User: How can a minibinder grip a helical surface where exposed hydrophobic side chains lie among charged and polar ones? My target is a phosphatase from Gammaproteobacteria, possibly just one domain of it.

Target sequence: MMQKNGNVVSLKNFQSASRQAALDDISAQAFMFLREQAQENKLPMRDVLLEHLLGIALVIKAVEGQDESARVLREIAQQINGDPTT

Starting binder, 92 residues: SELNKKILALYKKIARKNRAGVPSEELYPLIRELVALMKKRAEMMPDDEVGEIKKEEIYKVLKIVEEHVKNGGPVDKEFLAMLEFVVRLLNS

Predicted complex (target, then binder):
């Protein structure tokens, strides 16, 4: 059995990378589910995604409050509307 | 899975009835059934990091859903978004 005390930094790095990979996997699976639902219901994927975006904002509002939801959305919008050239 | 199909179908039924103007109070029994199914499914999540993240997020949202129903809150767009969020996590 490997000793754990010598791997504190490695465990932290593993948890961070593993968590990001899990988040990416969840996001990809959620997108595939939405695509399946759009196809089944004969809806344009754009309309489904826009409703999903609104739903995400409403869930963040419910979980973290209106001020935090608004702040996060403004930050995302600023990143999208950022400097058009670098 | 058969449980995921039942959850999705019940969610769609609640959404349809709400769109048709069924009063929120008449939907509460269906919502309670849906929440029970969602909890059952969440407990079946694998013991890996994906499963742990999904389970944690699902229970966080379901606690809010249950409190909303307990307080007689309306089945509005924000409430439906919370149910749909859980459906996505269970089917992803």
């Amino acid at each position: 059995m490997m000793q754990k005390n010598g791997n504190v930094v490695s465990l932290k790095n593993f948890q961070s990378a593993s968590r990001q990979a899990a988040l990416d996997d969840i996001s990809a699976q959620a997108f595939m589910f939405l695509r399946e639902q759009a196809q089944e219901n004969k809806l344009p994927m754009r309309d489904v995604l826009l409703e999903h975006l609104l739903g995400i904002a409403l869930v963040i509002k419910a979980v973290e409050g209106q001020d935090e939801s608004a702040r996060v959305l403004r930050e995302i919008a600023q990143q999208i509307n950022g400097d058009p050239t670098t | 899975s058969e449980l995921n199909k039942k959850i999705l179908a019940l969610y769609k039924k609640i959404a349809r009835k709400n769109r048709a103007g069924v009063p929120s109070e008449e939907l509460y029994p269906l919502i309670r059934e849906l929440v029970a199914l969602m909890k059952k499914r969440a407990e079946m999540m694998p013991d890996d990091e994906v499963g742990e993240i999904k389970k944690e997020e699902i229970y966080k949202v379901l606690k809010i859903v249950e409190e909303h129903v307990k307080n007689g809150g309306p089945v509005d767009k924000e409430f439906l978004a919370m149910l749909e969020f859980v459906v996505r996590l269970l089917n992803s």

Advisor: It has to cover the greasy patches without stranding charges away from water. Initially, binder helix 3 lies against target A22, L23, I26 and V63, helix 4 spans target F33 and the stretch from E51 to A62, and helix 1 reaches target F33, Q37 and E40. All structures and outcomes here are computed, and none is confirmed by experiment.

User: What does L8->T + E49->Y + V87->M do to the starting binder?

Advisor: It gives a predicted loss. Binder L8 and V87 originally touch target F33, while E49 meets target A22. The variant cannot be placed reliably, so its contacts are unknown, and no single substitution can be blamed.

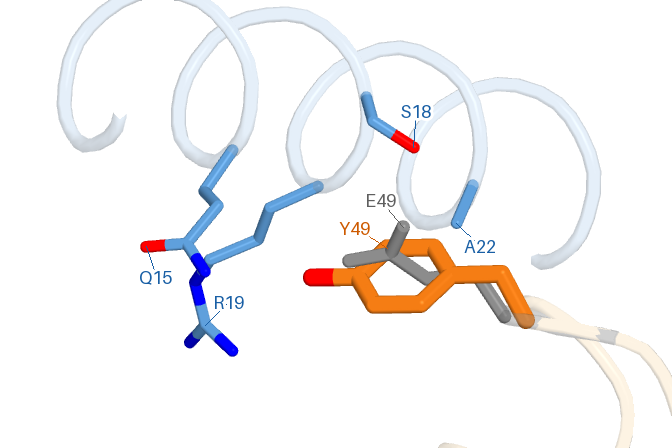
E49->Y near target Q15, S18, R19 and A22, with the old side chain gray, the new one orange and target residues blue. The close-ups each come from a single predicted structure, whose polar contacts are dashed; the text follows the consensus of the predictions, so the two can differ.

User: And E78->D?

Advisor: Computed binding goes down. E78, on helix 4, rests against target A62, whereas the aspartate design has no dependable placement. The charge is preserved, so the shorter reach may be the problem.

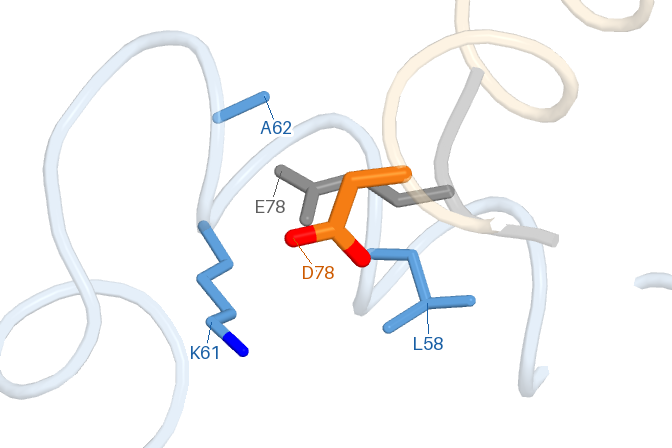
E78->D beside target L58, K61 and A62.

User: What about F85->H?

Advisor: The modelled interaction gets stronger, and this becomes the current lead. Either ring on helix 4 contacts target V59, and binder K60 now meets target V63. A smaller, more polar ring may let the helices settle differently, though the contacts do not establish why it helps.

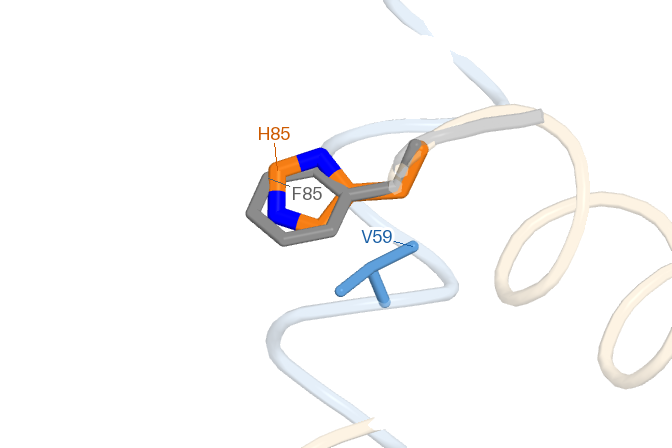
F85->H beside target V59.

User: How does V61->L + M82->L + E84->N compare with that lead?

Advisor: It brings a large predicted loss. In the lead, V61 grazes target V63, M82 touches target A62, and E84 hydrogen-bonds to target H52. Asparagine might be too short for that bond, but the variant's arrangement is uncertain and the effects cannot be separated.

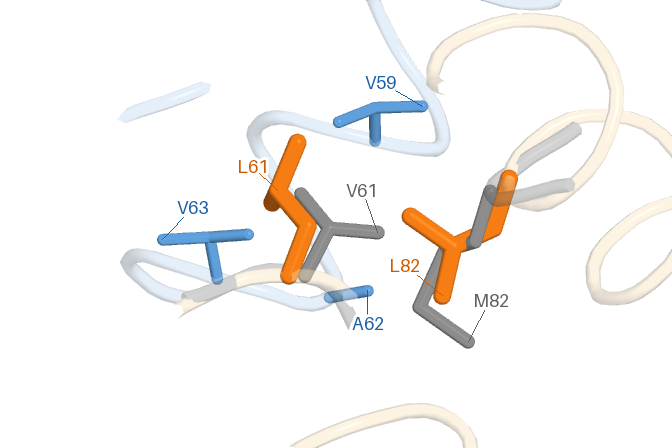
M82->L and V61->L overlaid on the lead's pose, near target V59, A62 and V63.

User: What happens with K54->V?

Advisor: Computed binding drops sharply. From helix 3, K54 lies along target I26 and hydrogen-bonds to target Q29. Valine has neither the length nor the polar tip, which plausibly explains why this design finds no convincing fit.

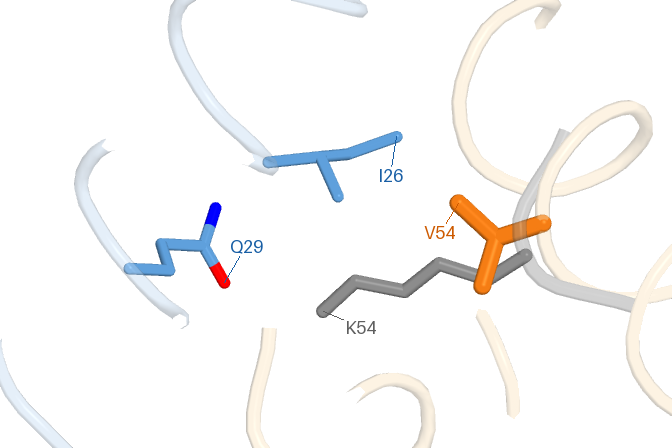
K54->V superimposed on the lead's pose, with target I26 and Q29.

User: And K12->L?

Advisor: The modelled interaction gets much weaker, leaving the binding geometry unresolved. K12 links helix 1 to target Q37 through a hydrogen bond. Leucine cannot make one and probably suits this polar edge poorly.

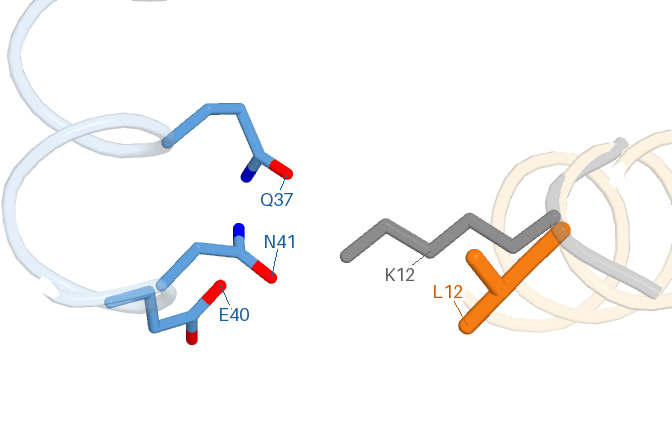
K12->L overlaid on the lead's pose, near target Q37, E40 and N41.

User: What comes of L8->G + I53->K + E84->K?

Advisor: A large predicted loss, with no trustworthy placement. The lead's I53 nestles against target R19, L23 and I26, so lysine would bring charge to a greasy patch beside an arginine. Glycine may loosen helix 1, and E84->K replaces the partner of target H52. Any of these could contribute.

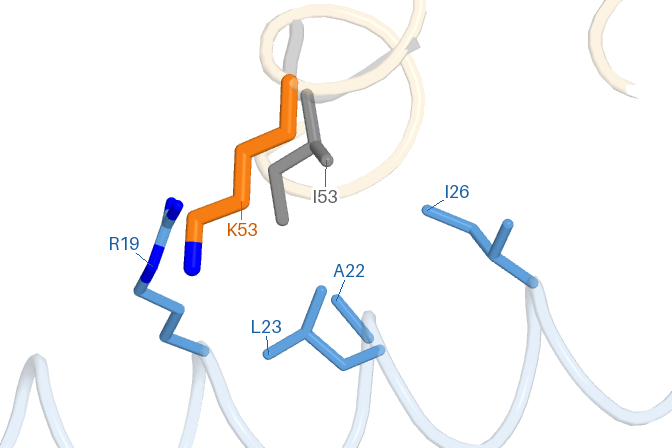
I53->K laid onto the lead's pose, among target R19, A22, L23 and I26.

User: How about I53->V + E78->Q + S92->R?

Advisor: Computed binding goes down steeply, and the new contacts are undetermined. Valine trims the side chain facing target L23 and I26. Glutamine removes the charge behind the lead's salt bridge from E78 to target K61, and arginine adds bulk where terminal S92 meets target Q29 and A30. Their individual costs are unknown.

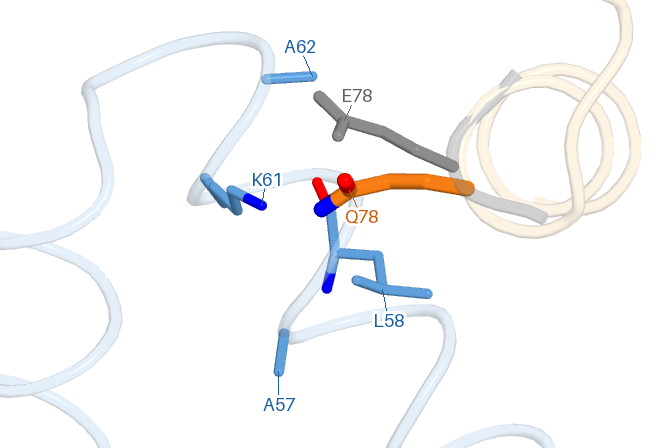
E78->Q overlaid on the lead's pose, with target A57, L58, K61 and A62.

User: What does V50->L do?

Advisor: It weakens the modelled interaction greatly. V50 on helix 3 sits against target A22 and I26. Leucine is also hydrophobic but longer, so crowding is a reasonable guess, although there is no reliable structure to show it.

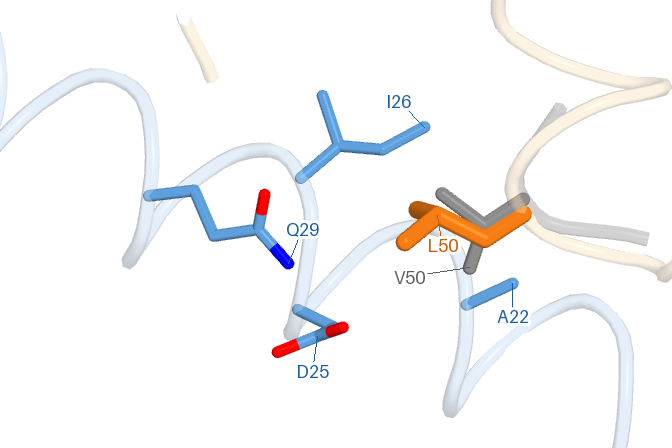
V50->L near target A22, D25, I26 and Q29.

User: And K54->N + K60->Y + E78->V?

Advisor: The predicted loss is large. In the lead, K54 reaches target I26 and Q29, K60 meets target V63, and E78 pairs with target K61. Valine cannot keep that salt bridge, but with three charges removed and the complex poorly defined, the cause stays open.

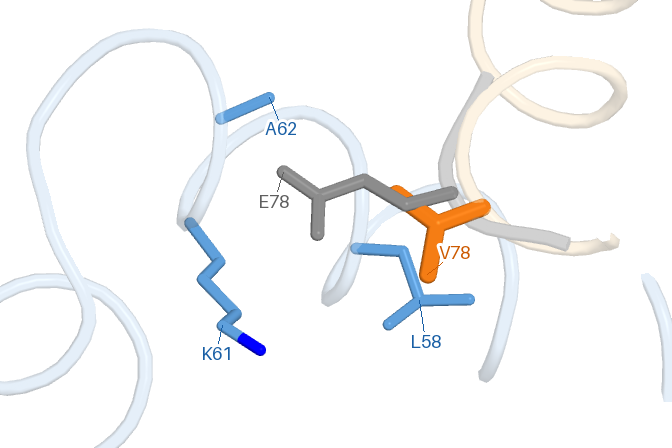
E78->V superimposed on the lead's pose, beside target L58, K61 and A62.

User: What about L8->V + E49->G + E78->D?

Advisor: Computed binding falls a long way, with no settled arrangement. The lead's L8 only brushes target F33 and Q37, while E49 hydrogen-bonds to target S18 and touches A22. Glycine removes that side chain and may destabilize helix 3. E78->D, unfavorable alone in the starting binder, may add to the cost.

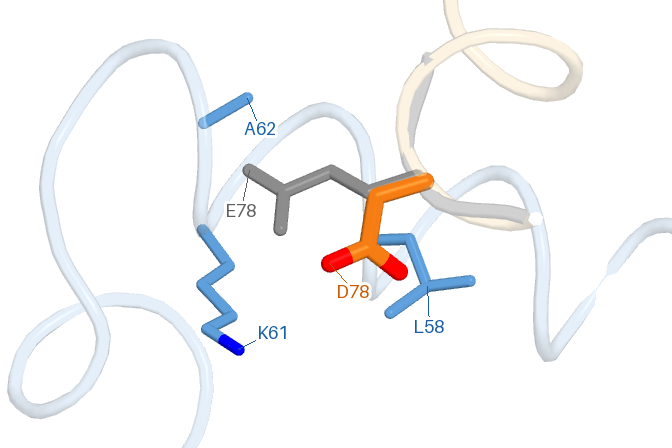
E78->D laid onto the lead's pose, near target L58, K61 and A62.

User: How does E49->H fare alone?

Advisor: The modelled interaction becomes far weaker. Glutamate contacts target S18 and A22, but where histidine would sit is unclear. A lost hydrogen bond or an awkwardly fitting ring could be responsible.

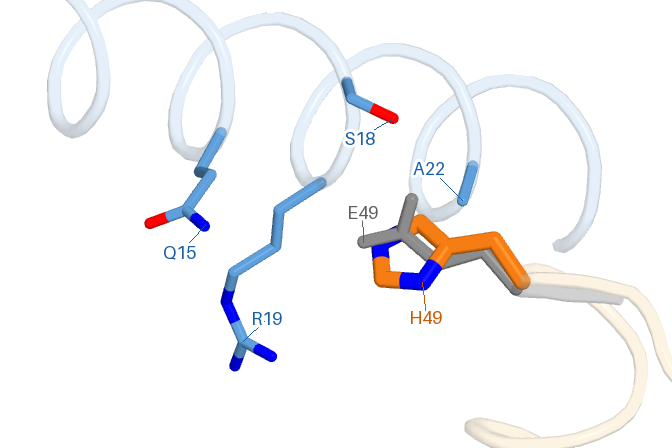
E49->H beside target Q15, S18, R19 and A22.

User: And R88->V?

Advisor: A large predicted gain makes this the current lead, with H85 retained. On helix 4, arginine lies against target F33, L34 and H52, whereas valine contacts target A30 and F33. A compact hydrophobic group probably suits this largely nonpolar patch because it avoids the cost of pulling a charge out of water.

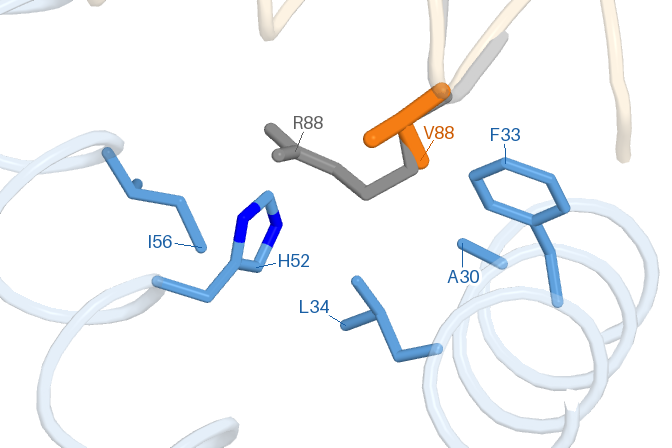
R88->V among target A30, F33, L34, H52 and I56.

User: What does E49->L + H68->R + E84->F do on that background?

Advisor: Computed binding goes up, and all three substitutions join the current lead. E84 only skims target H52 by this point, while F84 contacts target F33, L34 and H52, the very residues R88 covers in earlier designs. L49 gives up the hydrogen bond to target S18 and the contact with R19, but rests against S18 and A22. R68 lightly touches target A62, where histidine has no steady partner, and binder E78 adds a contact with target L58. Broader nonpolar coverage is a plausible reason, though no substitution can be credited alone.

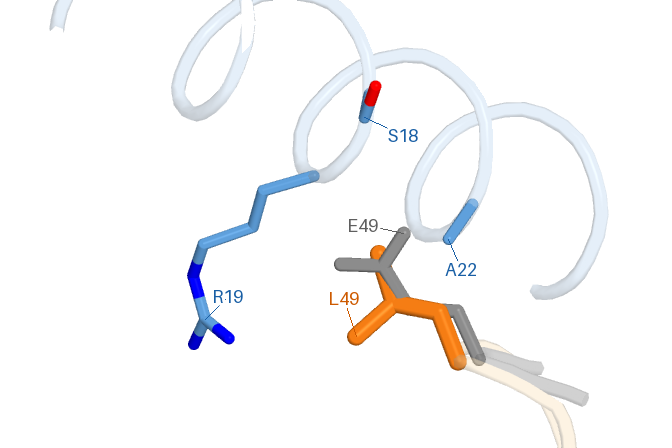
E49->L beside target S18, R19 and A22.

User: What about M82->I?

Advisor: Computed binding is essentially unchanged, so the lead keeps methionine. Both side chains reach target A62 from helix 4, suggesting that this contact tolerates different hydrophobic shapes.

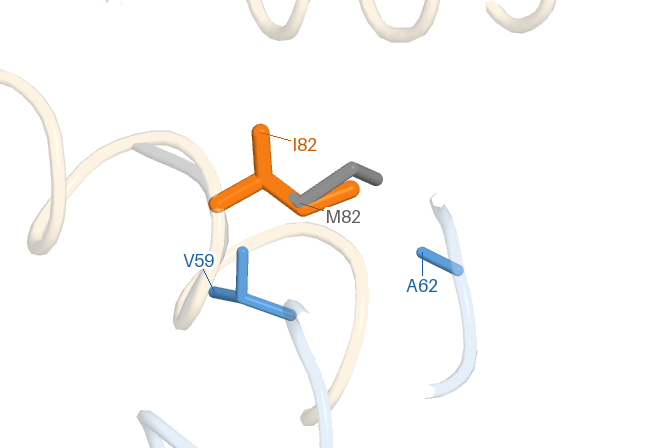
M82->I near target V59 and A62.

User: And L8->I + M44->E + N91->L?

Advisor: The result is a predicted loss. I8 loses leucine's contact with target F33, L91 still touches that ring, and position 44 on helix 2 has no steady target contact either way. Binder K54 gains a hydrogen bond to target Q29, but binder K12, E78 and F84 lose their links to target Q37, K61 and H52, respectively. This suggests a shift across the interface whose source is not isolated.

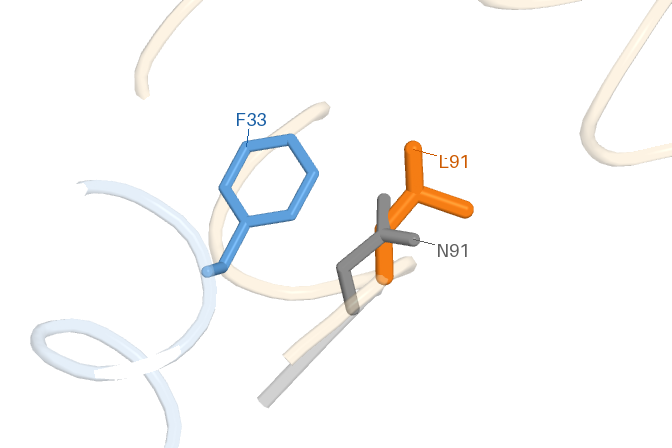
N91->L beside target F33.

User: What happens with M82->L alone?

Advisor: The modelled interaction holds about level, and the lead stands. Leucine keeps the contact with target A62 and adds V59, to no evident benefit. This hints that the earlier loss involving M82->L owes more to V61->L or E84->N, although the background differs.

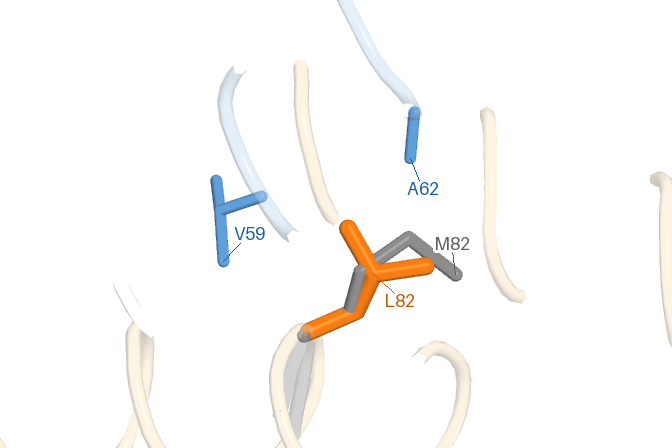
M82->L near target V59 and A62.

User: And N91->W?

Advisor: There is no appreciable predicted change, so asparagine stays. Near the end of helix 4, either residue touches target F33, and in the tryptophan design binder K54 hydrogen-bonds to target Q29. The larger ring apparently adds little where F33 already has several partners.

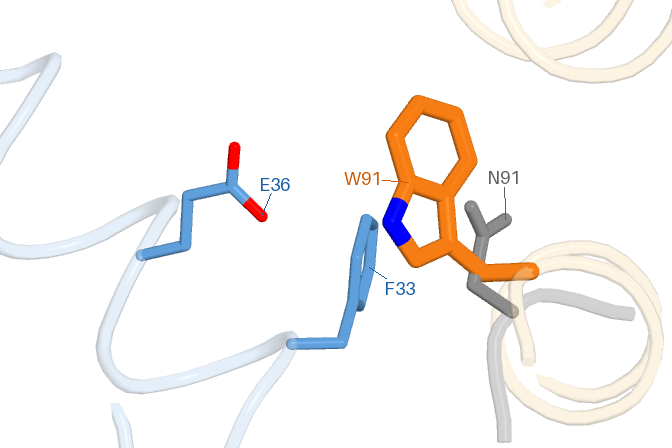
N91->W beside target F33 and E36.

User: Which design ranks highest overall, and what does this target want from a binder?

Advisor: The best carries E49->L + H68->R + E84->F + F85->H + R88->V, a large predicted gain over the start, with a confidently modelled interface.

Final sequence: SELNKKILALYKKIARKNRAGVPSEELYPLIRELVALMKKRAEMMPDDLVGEIKKEEIYKVLKIVEERVKNGGPVDKEFLAMLFHVVVLLNS

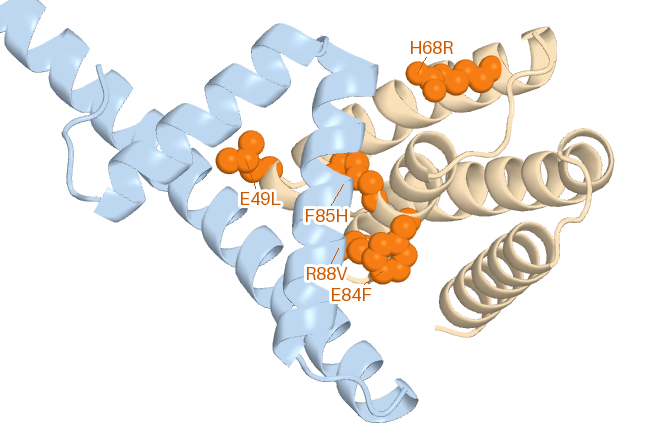
The whole final complex, with the target pale blue, the binder pale orange and side chains that differ from the start as orange spheres.

The predictions favor a nonpolar face on helix 4 over target A30, F33 and L34. The clearest evidence is for compact valine in place of arginine at binder 88, with F84 alongside supported only as part of a combination. Against target V59, they prefer histidine to phenylalanine at binder 85. On helix 3, they favor keeping V50 and I53 around target I26, and accept L49 beside target A22 in that same combination.

Around this core, they favor long charged side chains: binder K12 for target Q37, K54 along target I26, and E78 for target K61. Binder K77 also pairs with target E51, but is never varied. Positions 82 and 91 are more forgiving, with the first accepting isoleucine or leucine and the second tryptophan.

The predictions argue against shortening K54 or E78, replacing K12 with leucine, enlarging V50 or placing histidine at 49. Added hydrophobicity appears to help only where the side chain fits the surface opposite it.